# Shaping a minibinder for amicyanin

The target, amicyanin: MSISDFKFNPATLTVPVGTTVTWTNKDGEPHIIAAKDGSFHSPGMDTNATYSFTFTTAGSYDYICSIHPFMTGTVVVTK

The starting binder, 71 residues long: SSSSSSEDEYYRRRMSRRSLRREARAFRRFINNGGKDPGISVENVPEYVLEALSESQRRRYEYLKEKARRS

Backbone model:
């Protein structure tokens, strides 16, 4: 996955349980990935920083950039 | 368990005027494109971003917000 133009790309990603998802910030601004339910939260991500999270429970996980809260994404985790 | 809320606040407080303008420009582009970016939410828009909209763009934002609430 990538972050650019104040958007998470893709906006919705579907992966099986056990998948490690990696975000790369390709934007010229810092971003922070924060799950709305609190299940994951990155540190500050400067340009070219990466953050990874392994999804072990099926479900739908909506997240935002906590710096730019109109930026939204979803990871759908399937059994 | 605990979140990194102090780091969130640190980055939010350090946003430069250039960074704020770039953010506002990105949101204006979303509005001008008819609100068709699935990765942009109309529900959590900071007031300073809304203040950067023209009157017609603000009306379009209100329309998109109402449309989203009805879906």
């Amino acid at each position: 996955m990538s972050i650019s133009d104040f958007k998470f790309n893709p906006a919705t990603l579907t992966v099986p349980v056990g998948t490690t998802v990696t975000w790369t910030n390709k934007d010229g601004e810092p971003h922070i990935i924060a799950a709305k339910d609190g299940s994951f939260h990155s540190p500050g991500m400067d340009t070219n920083a990466t953050y990874s999270f392994t999804f072990t429970t099926a479900g739908s996980y909506d997240y935002i950039c906590s710096i730019h809260p109109f930026m939204t994404g979803t990871v759908v985790v399937t059994k | 368990s605990s979140s990194s809320s102090s780091e969130d606040e640190y980055y939010r407080r350090r946003m430069s005027r250039r960074s704020l303008r770039r953010e506002a420009r990105a949101f204006r582009r979303f509005i001008n494109n008819g609100g068709k970016d699935p990765g942009i939410s109309v529900e959590n828009v900071p007031e300073y971003v809304l203040e950067a909209l023209s009157e017609s763009q603000r009306r379009r934002y209100e329309y998109l917000k109402e449309k989203a609430r009805r879906s």

The site consists mostly of target loops. Binder helix 1 lies against the target's Pro30, Pro43, Gly44, Ser66 and Ile67, while helix 2 meets its Phe6, Glu29, His68 and Phe70. A long binder loop, leading to helix 3, pairs with the backbone of target Phe70 and Thr72.

All structures and binding outcomes here are computed predictions, not experimental measurements. Each design makes replacements in the best binder so far, called the reference, and is compared with it.

## Helix 2 and the surroundings of target Phe70

What does p.Tyr10Phe/p.Glu23Ala/p.Phe27Tyr do to the starting binder? The design is predicted to bind better and becomes the reference. In helix 2, Ala23 keeps the glutamate's contacts with target Phe6 and Phe70 but gives up His68, and Tyr27 rests on Phe70 as the phenylalanine did. Position 10, in helix 1, has no stable contact either way. Binder Asp8 and Val49 gain packing on target Ile32 and Phe70, respectively. Removing a charge from an aromatic patch plausibly helps, though no replacement is tested alone.

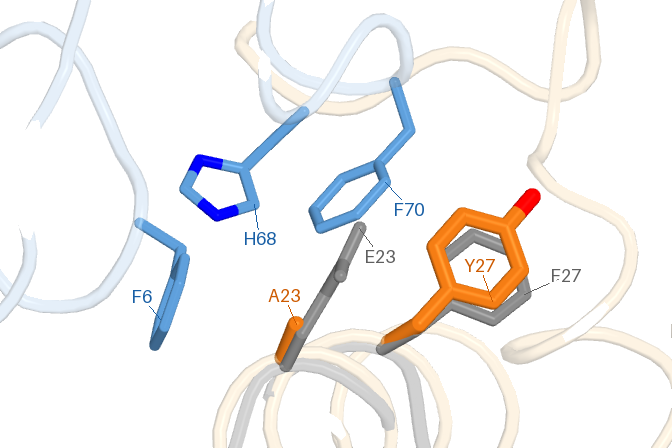
The replacements p.Glu23Ala/p.Phe27Tyr beside target Phe6, His68 and Phe70, with old side chains gray, new ones orange and target residues blue. Dashes in these pictures mark polar contacts in a single prediction; a bond that most other predictions lack is treated as absent in the text.

How does p.Arg12Val/p.Ser19Ala/p.Tyr27Ile compare? It ranks lower. Val12 still touches target Ile67 but loses the arginine's hydrogen bond to the Ser66 backbone. Ala19 trades a hydrogen bond with target Glu29 for packing, and Ile27 stays on target Phe70. The missing polar bonds may outweigh new ones formed elsewhere.

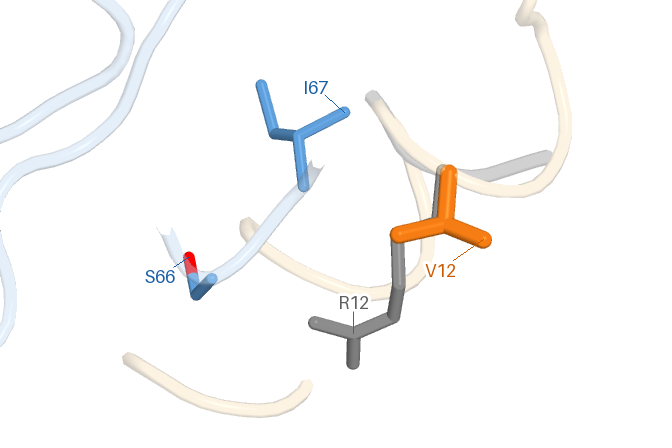
The replacement p.Arg12Val beside target Ser66 and Ile67.

What follows from p.Arg22Tyr/p.Ser41Tyr/p.Tyr48Val? Predicted binding is far worse, and the pose shifts. Tyr22 keeps target Phe6 but cannot form the arginine's salt bridge with Glu29. In the loop, Tyr41 pairs with the backbone of target Pro69 instead of Phe70 and reaches Lys36 and Ile64, suggesting that its bulk displaces the loop. Val48 loses only faint contacts.

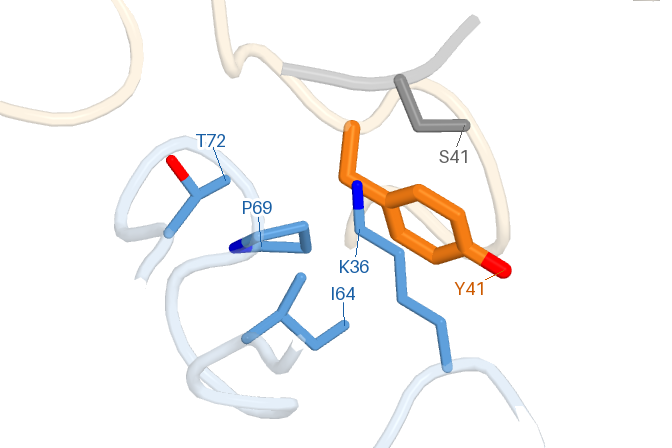
The replacement p.Ser41Tyr with target Lys36, Ile64, Pro69 and Thr72, the old binder overlaid on the new pose.

Does p.Val49Ile, in helix 3, make a difference? It is predicted to be neutral, so the reference stays. Both side chains lie against target Phe70, and the extra carbon brings no evident gain, while binder Ala23 loses contact with that ring.

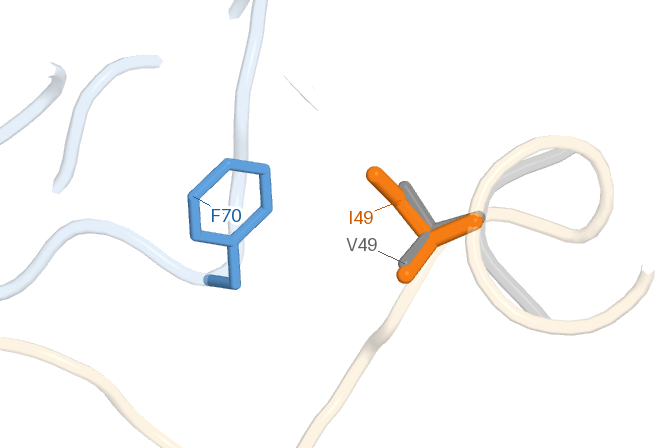
The replacement p.Val49Ile beside target Phe70.

Where does p.Arg22Gln/p.Asp37Ser/p.Tyr48Lys land? It ranks far lower. Gln22 retains target Phe6 but loses Glu29, and positions 37 and 48 shed their glancing contacts. Binder Ile40 and Val49 also leave target Phe70. The lost salt bridge is again a suspect, though not an isolated one.

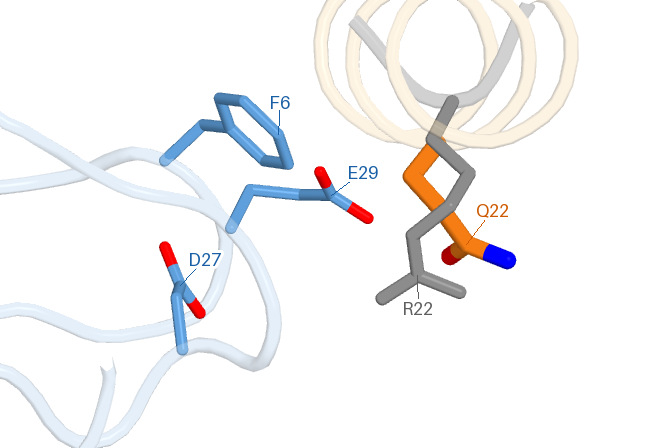
The replacement p.Arg22Gln with target Phe6, Asp27 and Glu29.

## Helix 1 and the neighbouring surface

How does the calculation treat p.Tyr11Leu/p.Met15Glu/p.Ser41Ile? It disfavors the design. Binder Tyr11 spans target Pro30, Ile32, Gly44 and Ile67, whereas leucine only grazes Ile67. Just past helix 1, Glu15 loses the methionine's packing on that same isoleucine. Ile41 preserves the serine's contacts, so the cost probably lies around helix 1.

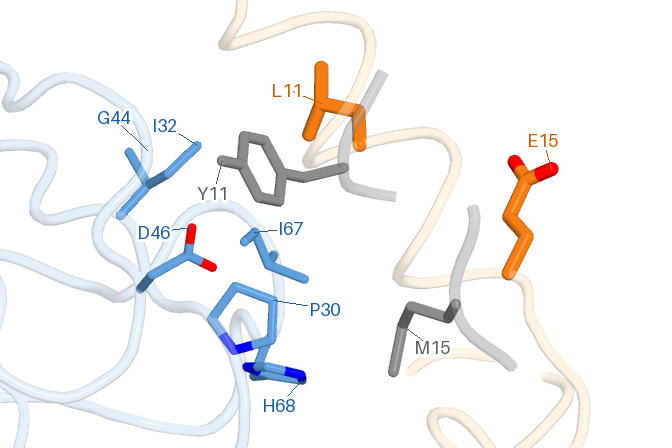
The replacements p.Tyr11Leu/p.Met15Glu with target Pro30, Ile32, Gly44, Asp46, Ile67 and His68.

What about p.Asp8Val alone, in helix 1? It is predicted to be deleterious. The aspartate hydrogen-bonds to target His41 and Ser66 and touches Ile32, while valine merely rests against Ser66. These polar partners appear to need a hydrogen-bonding side chain.

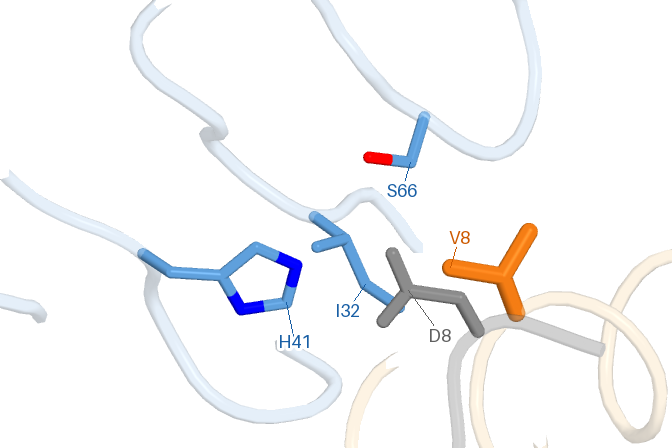
The replacement p.Asp8Val with target Ile32, His41 and Ser66.

Over in helix 2, what does p.Tyr27Glu do? By the model, it makes binding far less likely. The tyrosine packs against target Phe70, which glutamate hardly reaches. A charge is probably a poor substitute for a ring on this nonpolar surface, even with a new salt bridge between binder Arg22 and target Asp27.

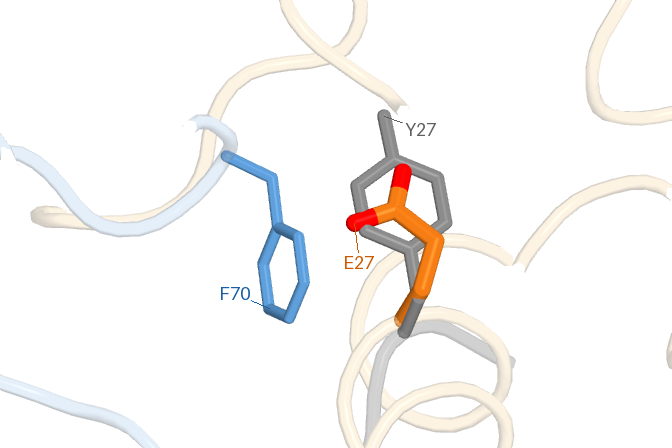
The replacement p.Tyr27Glu beside target Phe70.

Back in helix 1, how does p.Asp8Ile fare? It ranks lower. Like valine, isoleucine touches target Ser66 without bonding to it or to His41, and in both designs binder Met15 leaves target Ile67. More hydrocarbon apparently cannot stand in for the carboxylate.

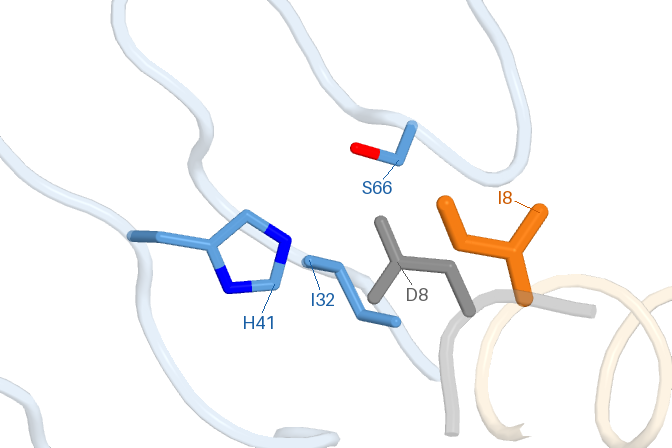
The replacement p.Asp8Ile with target Ile32, His41 and Ser66.

What is the effect of p.Glu7Ser/p.Met15Glu/p.Pro46Ala? The design is predicted to bind worse. Ser7 loses the glutamate's packing on target Pro43 and its hydrogen bond to the Gly44 backbone, and Ala46 lets go of target Pro69. Glu15 exchanges packing on target Ile67 for a hydrogen bond to His68, seemingly too little to compensate.

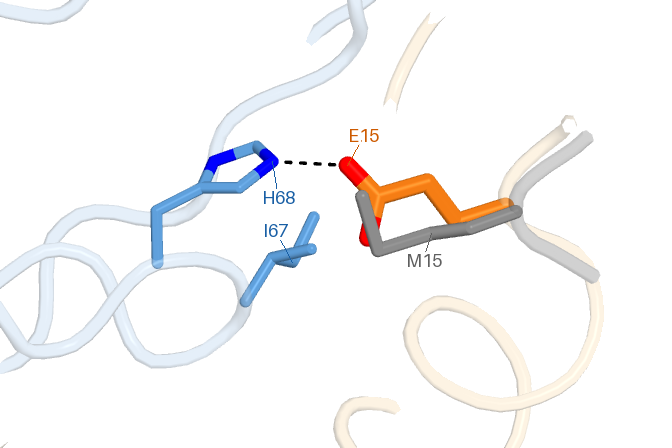
The replacement p.Met15Glu beside target Ile67 and His68.

And p.Asp8Leu/p.Pro38Tyr/p.Glu43Lys? The calculation strongly disfavors it, and the binder shifts. Leu8 abandons the aspartate's hydrogen bonds for contact with target Ile67, position 38 moves from target Ala11 to Lys36, and Lys43 loses light contacts with target Pro69 and Phe70. Binder Glu7 and Arg12 also lose their bonds to the target backbone, suggesting that helix 1 has slipped its polar anchors.

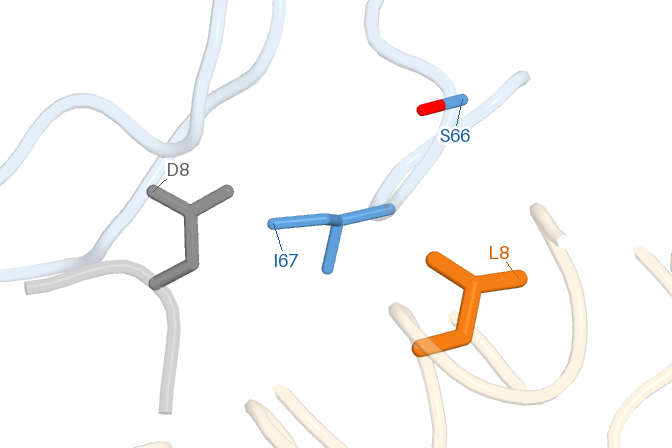
The replacement p.Asp8Leu with target Ser66 and Ile67, the old binder overlaid on the new pose.

## The long loop and the helices beside it

What happens with p.Ser19Lys/p.Pro38Met/p.Ser41Trp? The design ranks far lower. In the reference, Ser19 bonds to target Glu29, Pro38 sits on target Ala11, and Ser41 fits against target Phe70 and Thr72. The larger side chains may crowd these places, but the model cannot position this binder reliably, so new contacts offer no explanation.

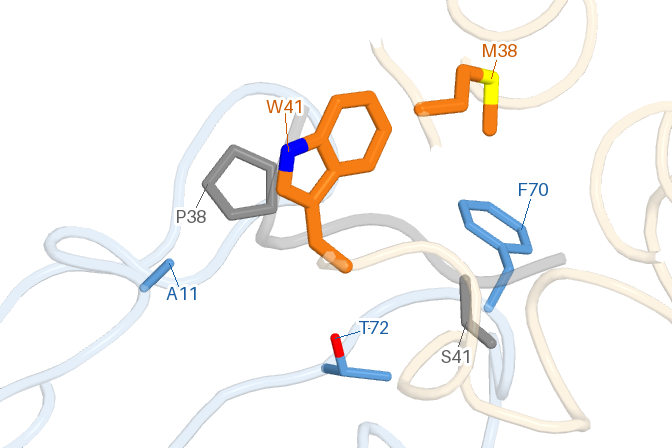
The replacements p.Pro38Met/p.Ser41Trp with target Ala11, Phe70 and Thr72, the variant overlaid on the earlier pose.

How does p.Arg22Lys/p.Ala23Met/p.Asn44Tyr turn out? It is less likely to bind, by the model. Lys22 preserves the arginine's packing and salt bridge, Met23 adds target His68 to the alanine's contacts, and Tyr44 settles on target Pro69, which asparagine only brushed. Although binder Met15 loses target Ile67, the contacts do not clearly explain the decline.

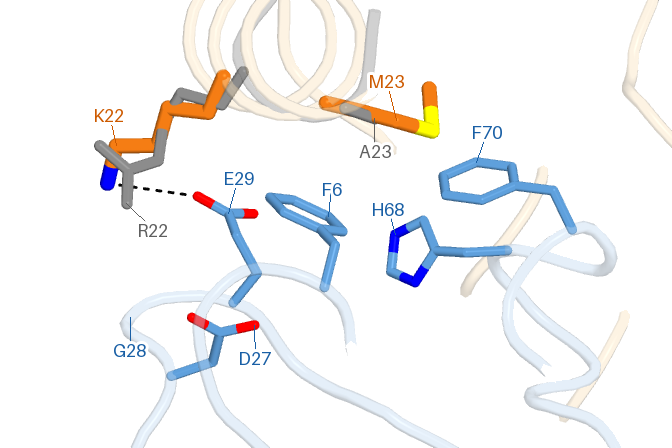
The replacements p.Arg22Lys/p.Ala23Met with target Phe6, Asp27, Gly28, Glu29, His68 and Phe70.

What does the model make of p.Tyr11Leu/p.Ala23Ser/p.Asn44Asp? It predicts far worse binding, in a different pose. Of the tyrosine's partners, Leu11 keeps only target Ile67. Ser23 leaves target Phe6 and Phe70 to bond with the Ile67 backbone, and Asp44 makes no lasting contact. Weakening the packing of both helices together may be what unseats the binder.

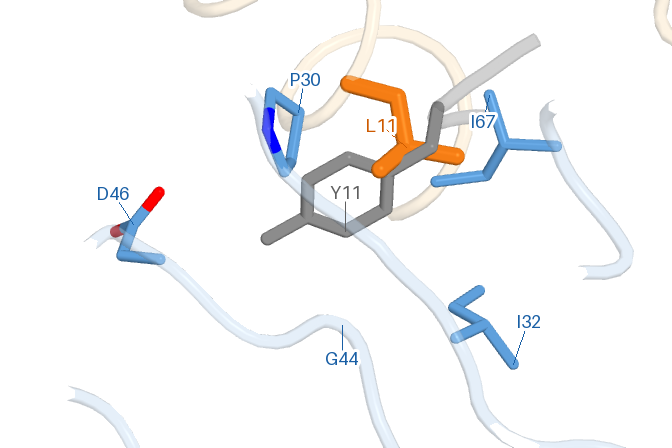
The replacement p.Tyr11Leu with target Pro30, Ile32, Gly44, Asp46 and Ile67.

Where does p.Glu7Ser/p.Tyr11Phe/p.Ala26Ile stand? It ranks lower. Phe11 keeps the tyrosine's packing, and Ile26 touches target Asp5 as well as Phe6. Ser7 again loses target Pro43 and Gly44, a plausible cause, although binder Ile40 also comes off target Phe70.

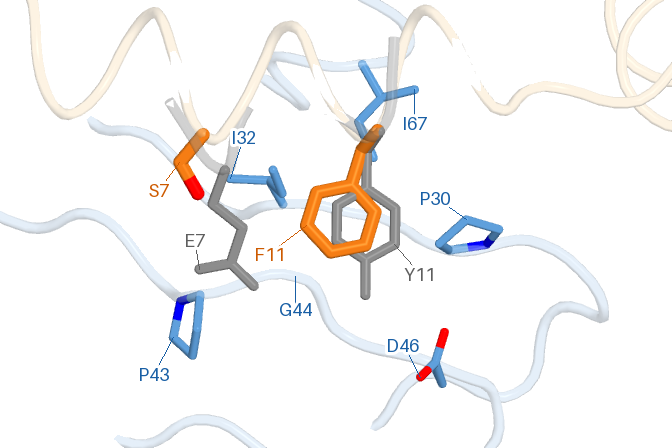
The replacements p.Glu7Ser/p.Tyr11Phe with target Pro30, Ile32, Pro43, Gly44, Asp46 and Ile67.

What comes of p.Tyr27His/p.Pro38Gly/p.Gly39His? It is predicted to be highly deleterious, and no trustworthy pose emerges. The original residues meet target Phe70, Ala11 and the Thr72 backbone, respectively. A more polar ring and a looser loop could both contribute, but the new contacts are unknown.

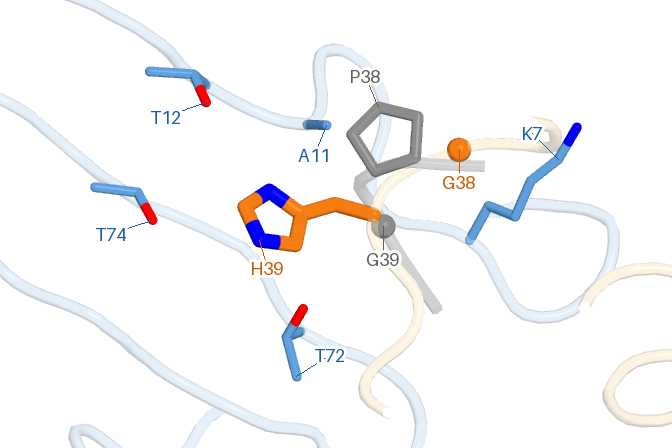
The replacements p.Pro38Gly/p.Gly39His with target Lys7, Ala11, Thr12, Thr72 and Thr74.

What about p.Gly39Ala on its own? The calculation favors it, and it becomes the reference. Ala39 keeps the backbone hydrogen bond with target Thr72 and adds packing against Lys7. The methyl group probably fills a small gap, and it may also stiffen the loop.

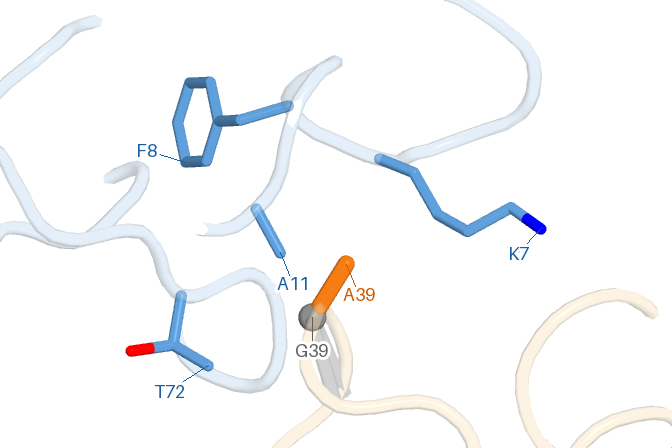
The replacement p.Gly39Ala with target Lys7, Phe8, Ala11 and Thr72.

## Either side of target His68

How does p.Met15Tyr compare with this reference? It is predicted to bind far worse. The methionine lies against target Ile67 and His68, whereas tyrosine finds no steady partner. Binder Ser4 also loses target His41, and binder Glu7 loses target Pro43 and Gly44. Perhaps a rigid ring cannot fit where the flexible chain does, and so disturbs helix 1.

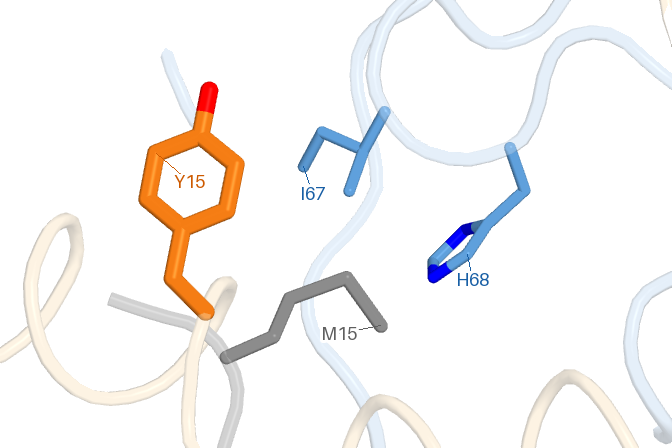
The replacement p.Met15Tyr beside target Ile67 and His68.

What does p.Ala23Gly do in helix 2? The design ranks lower. Alanine's methyl group meets target Phe6 and Phe70, which glycine scarcely touches. Lost packing is a likely reason, along with glycine's weaker tendency to form a helix.

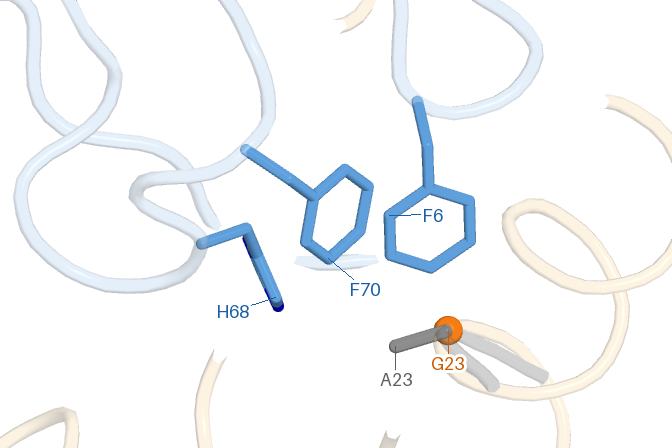
The replacement p.Ala23Gly with target Phe6, His68 and Phe70.

## The whole interface

The best design carries p.Tyr10Phe/p.Glu23Ala/p.Phe27Tyr/p.Gly39Ala. It ranks far higher than the start, and its interface is predicted with confidence.

Its sequence: SSSSSSEDEFYRRRMSRRSLRRAARAYRRFINNGGKDPAISVENVPEYVLEALSESQRRRYEYLKEKARRS

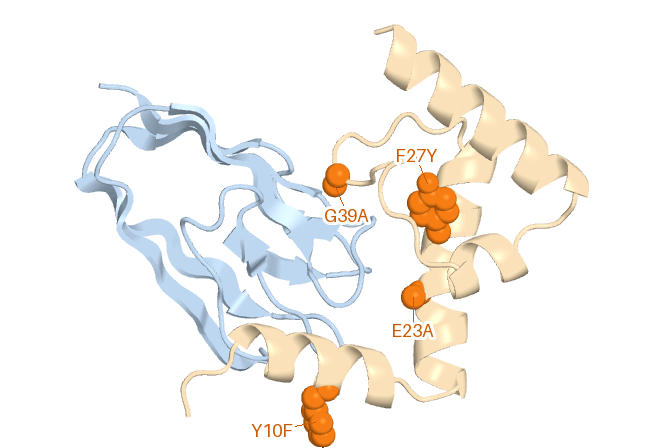
The final complex, with the target pale blue, the binder pale orange and side chains that differ from the start as orange spheres.

Over target Phe6 and Phe70, the predictions favor uncharged packing, with alanine at binder position 23 and an aromatic ring at 27, supported by Ala26, Ile40 and valine or isoleucine at 49. Beside this patch, they favor Ser19 and a positive residue, Arg22, facing target Glu29, although that evidence comes from combined replacements.

Along helix 1, they favor Asp8 for hydrogen bonds to target His41 and Ser66, and just beyond it a flexible, nonpolar Met15 against target Ile67. Combined replacements also point to a broad ring at binder position 11, with Glu7 and Arg12 reaching the target backbone. In the long loop, they favor compact residues (Pro38, Ala39 and Ser41) that preserve backbone pairing with target Phe70 and Thr72.

The clearest things to avoid, by these predictions, are aliphatic residues at binder position 8, tyrosine at 15, glycine at 23 and glutamate at 27. Designs with bulky residues at 38 or 41, or without the positive charge at 22, are also disfavored.